Engineer: The target is an HTH cro/C1-type domain-containing protein from Bacillota: MKPASSYIRLNLSNFLRLQGDMTEVEMARTLNVSRTQLWRIKRKNSAVGQEFIMKFKNAFPDEPFEDYFFVESVMLNQHHACVKHIS

The starting binder is a nanobody, numbered sequentially along its chain: QVQLQESGGGLVQPGGSLRLSCAASGRFSGIYLASWFRQAPGKEREFVATALWGGGNTFYADSVQGRFTVSRDNAKNTVYLQMNSLKPEDTAVYYCAIFVRLESGLFAFYWGQGTQVTVSS

Where do they meet?

Analyst: On a target surface spanning helical Gln50 to Asn58, Phe65 and Glu66, strand residues Ile8 and Val71, and loop residues Ala4, Tyr7 and Pro61. All structures and binding effects here come from computation, not measurement.

Engineer: True or false: F99Y with F107Y would boost predicted affinity.

Analyst: False; it falls sharply. In CDR3, Phe99 lies against target Ile53, Met54, Lys57 and Phe65, and Phe107 against Lys57, Asn58 and Pro61. The variant has no reliable pose, perhaps because burying an added hydroxyl is costly.

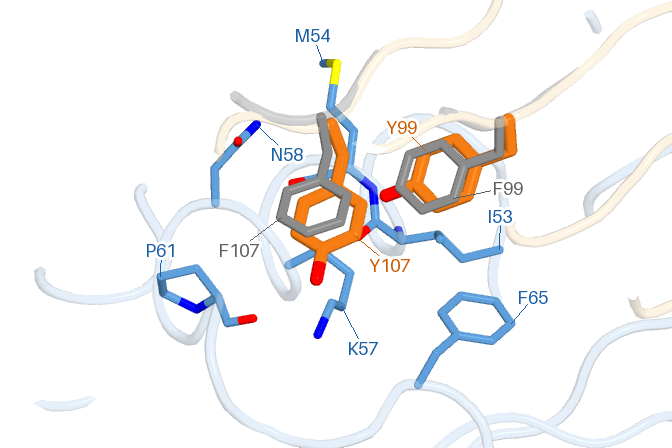
F99Y and F107Y on the earlier pose near target Met54 and Lys57, with old side chains gray, new ones orange and target residues blue. Here and below, any dashes link polar atoms that lie close in one sampled model; the description keeps to bonds found in a majority of the models.

Engineer: Claim: the L52A, F99L variant and the incumbent bind about equally. True or false?

Analyst: False; the variant is predicted to bind worse. Leu52 in CDR2 covers target Phe70 and Val71. Both substitutions shrink hydrophobic side chains, plausibly leaving gaps, but no dependable pose emerges.

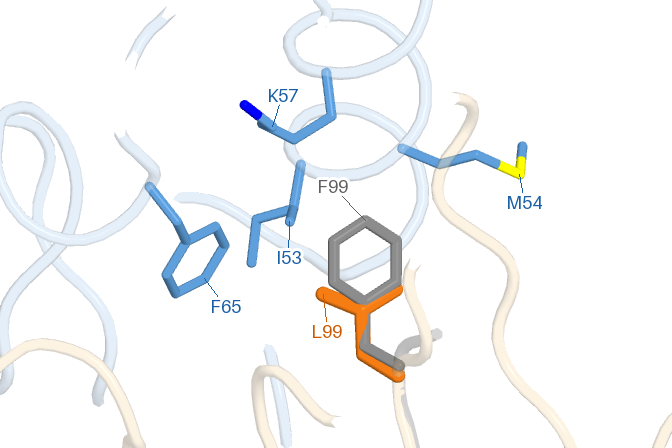
F99L on the earlier pose, near target Ile53, Met54, Lys57 and Phe65.

Engineer: Are T50M, T58K and F59L together expected to increase affinity?

Analyst: No; a decrease is expected. In CDR2, Thr50 and Phe59 meet target Tyr7, Phe59 also reaches Val71, and Thr58 grazes Val71 and Ser73. Losing a ring beside Tyr7 may hurt, though the new placement is uncertain.

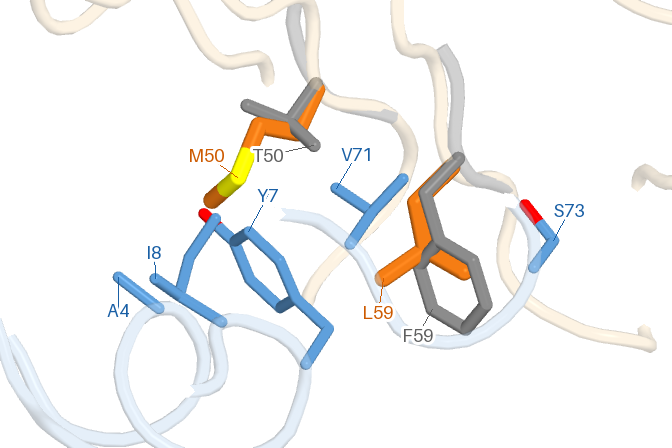
F59L and T50M on the earlier pose, near target Tyr7 and Val71.

Engineer: Would T50I with L106F be a step backward?

Analyst: No, a predicted step forward, and both carry into the new incumbent. Position 50 trades target Tyr7 for Ile8, a suitable partner for nonpolar isoleucine. In CDR3, Phe106 rests on target Asn58, which leucine only brushed, and binder Leu33 gains target Phe65. Either substitution could be responsible.

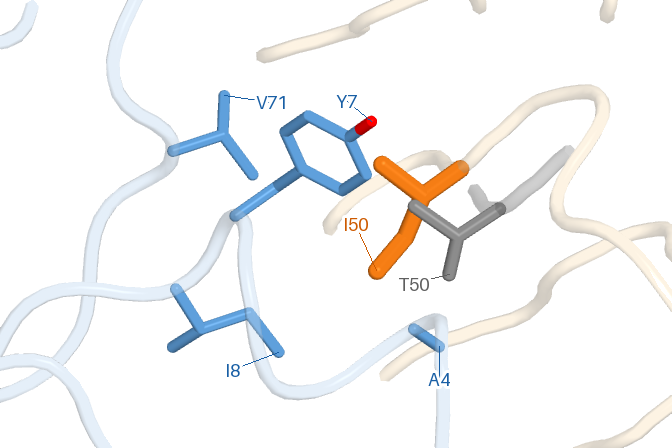
T50I beside target Tyr7, Ile8 and Val71.

Engineer: Suppose Y32E and F106L were introduced. What would happen to binding?

Analyst: It would likely improve, by prediction, so this becomes the incumbent. In CDR1, Tyr32 leaned on target Phe65, whereas Glu32 only skims Phe65 and Lys57. The restored Leu106 keeps the Asn58 contact. The pose shifts: binder Leu52 leaves target Phe70 and Val71 for Phe65, and Ile50 loosens from Ile8. These contacts don't readily explain the gain.

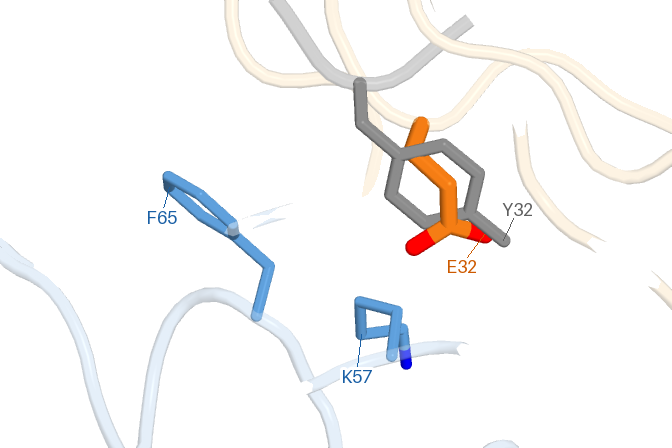
Y32E beside target Lys57 and Phe65.

Engineer: Would the I50L, L106I variant be a stronger or weaker candidate?

Analyst: Much weaker, the predictions say. Ile50 lightly touched target Tyr7, Ile8 and Val71; Leu50 meets Phe65 in a shifted pose, while Ile106 nearly leaves Asn58. Binder Asp62 gains hydrogen bonds to target Ser6 and Ser73, but binder Phe47, Gly55 and Phe99 lose Tyr7, Glu66 and Ile53 respectively. Branching seems to matter even at equal size.

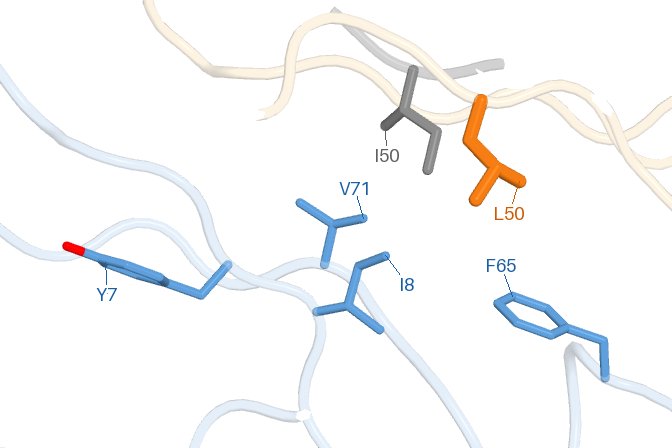
I50L among target Tyr7, Ile8, Phe65 and Val71.

Engineer: True or false: E32F, L33V and F109Q would raise predicted affinity.

Analyst: False; it drops steeply, with no trustworthy pose. Position 32 regains a ring, but valine shortens Leu33's reach toward target Phe65. Glutamine replaces CDR3's Phe109, which sits on target Gln50 and Ile53, and probably covers that isoleucine poorly.

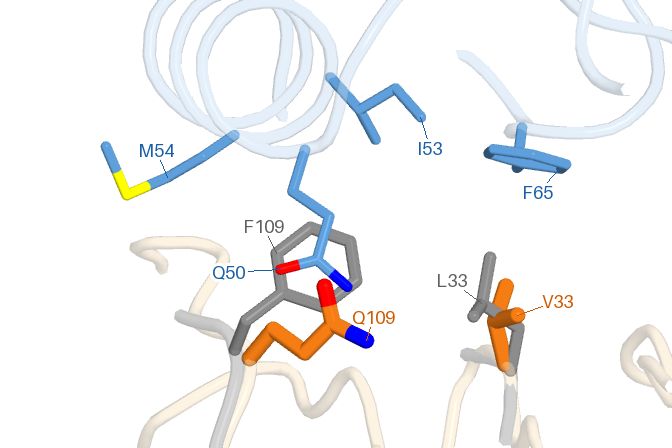
F109Q and L33V on the earlier pose, near target Gln50, Ile53 and Phe65.

Engineer: Claim: N57P, F99N and F107L leave binding about level. True or false?

Analyst: False; predicted binding is far worse, and the pose is unresolved. Binder Asn57 has no stable contact, though proline could distort CDR2. The other substitutions remove two rings from the target helix around Lys57, likely sacrificing broad nonpolar contact.

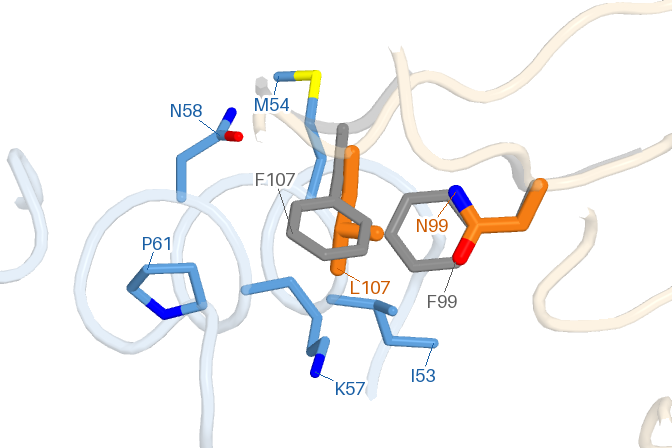
F107L and F99N on the earlier pose, near target Ile53, Lys57 and Pro61.

Engineer: Is L52K with F107H expected to increase affinity?

Analyst: No; a large decrease is expected. Leu52 lies against target Phe65 and Glu66. Lysine might pair with that glutamate, but no credible pose supports it. Histidine keeps a ring at 107, though perhaps one too small and polar for target Pro61 and Lys57's hydrocarbon stem.

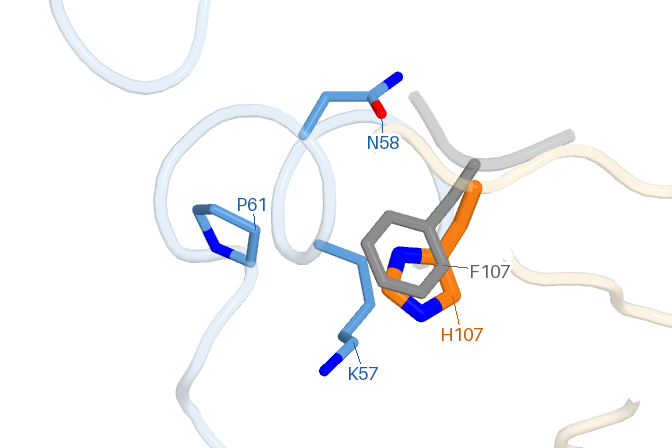
F107H on the earlier pose, near target Lys57, Asn58 and Pro61.

Engineer: Would I50T with G55S be a step backward?

Analyst: Yes, modelled binding worsens. Thr50 loses isoleucine's light contacts with target Tyr7, Ile8 and Val71. In CDR2, Gly55's backbone hydrogen bond to target Glu66 gives way to one from serine's side chain. With that link preserved, lost nonpolar contact at 50 is a plausible cause.

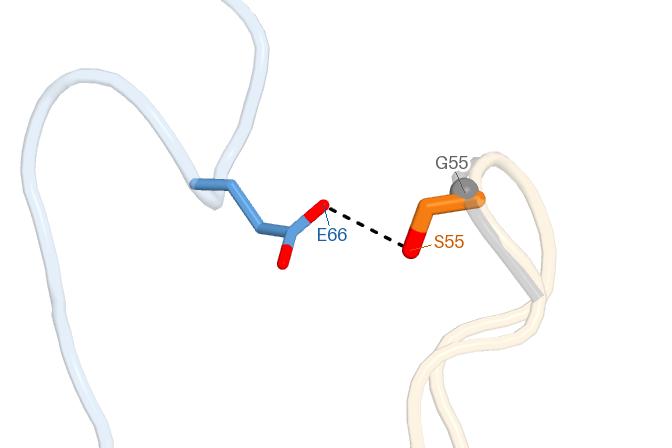
G55S beside target Glu66, with the old binder laid onto the new pose.

Engineer: Suppose I50V and F59I went in. What then?

Analyst: Binding is predicted to weaken greatly. Val50 settles on target Val71, Ile59 extends Phe59's Val71 contact to Glu72 and Ser73, and binder Phe99 regains Phe65. However, framework Trp111 loses its packing and hydrogen bond with target Gln50, which may outweigh those gains.

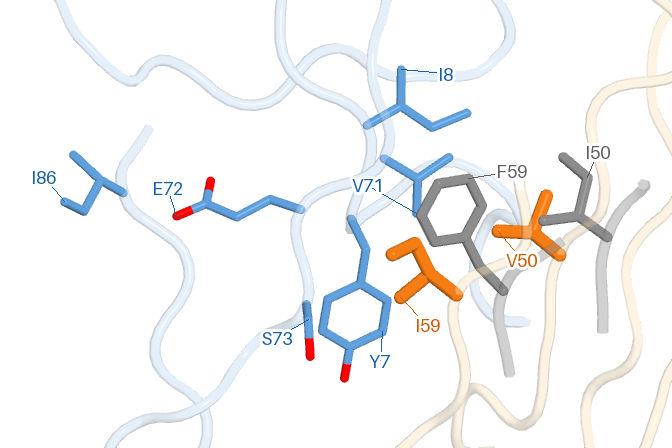
F59I and I50V near target Tyr7, Val71, Glu72 and Ser73.

Engineer: Is the E32D, L33T variant a stronger or weaker candidate?

Analyst: Far weaker, by prediction, with no settled pose. Aspartate shortens a side chain that scarcely reaches target Lys57 and Phe65. Threonine is smaller and more polar than Leu33, so presumably suits Phe65's ring less well.

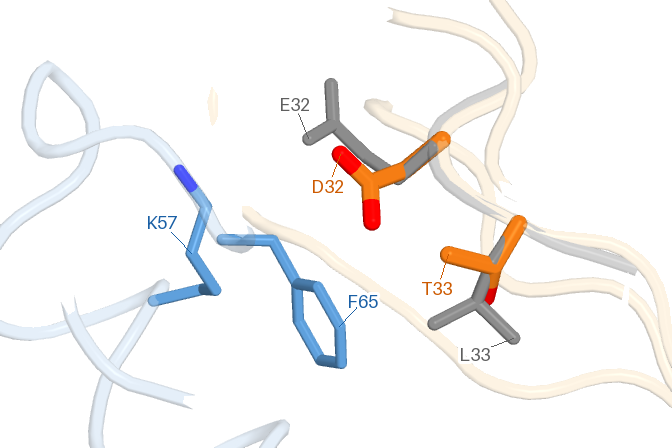
E32D and L33T on the earlier pose, near target Lys57 and Phe65.

Engineer: True or false: F59L with F109L would boost computed affinity.

Analyst: False; it goes down heavily. Phe59 covers target Val71, and Phe109 covers Gln50 and Ile53. No firm pose remains, suggesting leucine cannot replace the flat ring at one or both positions.

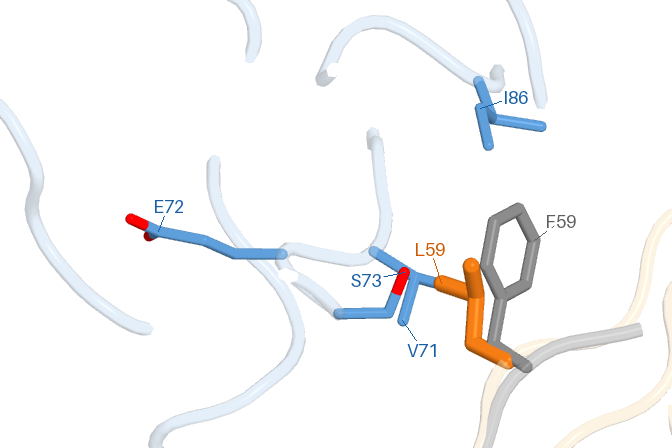
F59L on the earlier pose, near target Val71, Glu72 and Ser73.

Engineer: Claim: the G55M, F107M variant matches the incumbent. True or false?

Analyst: False; it is predicted to bind much worse and has no clear placement. Methionine might crowd Gly55's backbone bond to target Glu66. At 107, a flexible chain replaces the rigid ring against target Lys57, Asn58 and Pro61.

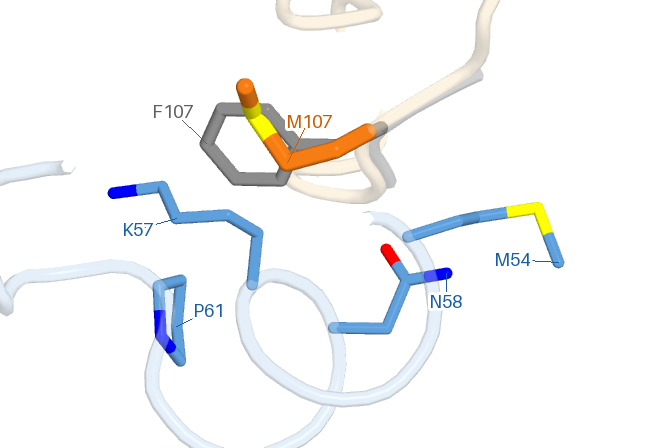
F107M on the earlier pose, near target Lys57, Asn58 and Pro61.

Engineer: Are E32L, G55S and V100A expected to increase affinity?

Analyst: Yes, an increase is expected, and all three enter the incumbent. Leu32 gives target Phe65 a nonpolar partner where glutamate hardly touched. Ser55 keeps the backbone bond to target Glu66 and adds a side-chain one. CDR3 position 100 makes no lasting contact either way. Binder Phe99 gains Phe65 as Leu52 leaves it. Credit can't be divided, and G55S also appeared in a losing design.

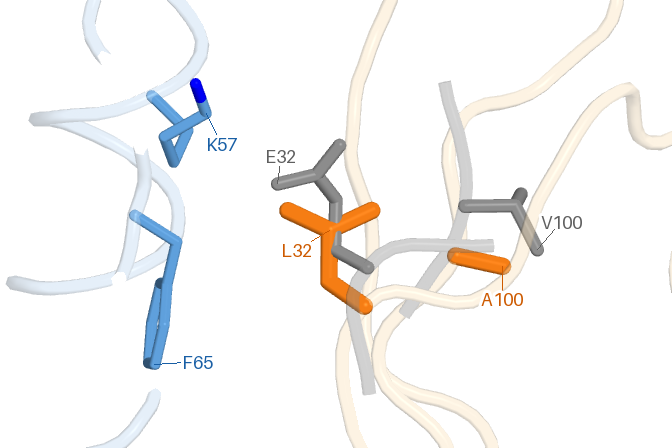
E32L and V100A, with target Lys57 and Phe65.

Engineer: Would F99E, F107N and F109E be a step backward?

Analyst: Yes, a large one in the predictions, leaving no convincing pose. Three rings covering the target from Gln50 to Phe65 become polar or charged. Glutamate might attract target Lys57, but probably cannot replace packing on Ile53 and Met54.

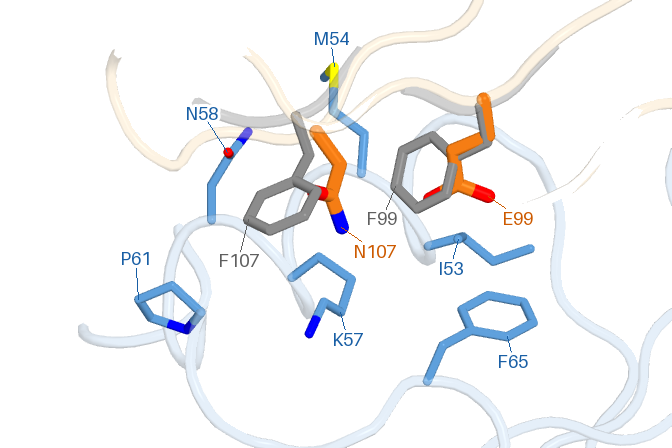
F99E and F107N on the earlier pose, near target Ile53, Met54, Lys57 and Pro61.

Engineer: Which design is best overall?

Analyst: The one differing from the start by Y32L, T50I, G55S and V100A: QVQLQESGGGLVQPGGSLRLSCAASGRFSGILLASWFRQAPGKEREFVAIALWGSGNTFYADSVQGRFTVSRDNAKNTVYLQMNSLKPEDTAVYYCAIFARLESGLFAFYWGQGTQVTVSS

It is predicted to bind far better than the start, with a confidently modelled interface.

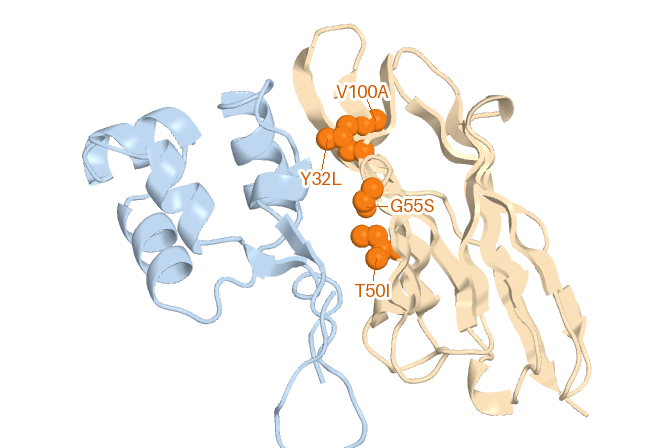
The final complex, target pale blue and binder pale orange, with side chains that differ from the start as orange spheres.

Engineer: What does this target want from a binder?

Analyst: The predictions favor phenylalanines at binder 99, 107 and 109 along the target helix, with a backbone bond from 107 to Asn58 and Trp111 on Gln50. They favor leucines at 32 and 33 against target Phe65, and Phe37, Phe47, Ile50 and Phe59 over the Tyr7 and Val71 patch. Target Glu66 takes packing from Leu52 and hydrogen bonds from small residues, Gly54 and Ser55.

They disfavor replacing the phenylalanines at 59, 99, 107 or 109, even conservatively, shrinking Leu33, or swapping Ile50 for similar residues. Every substitution came with others, so each single-position preference remains an inference.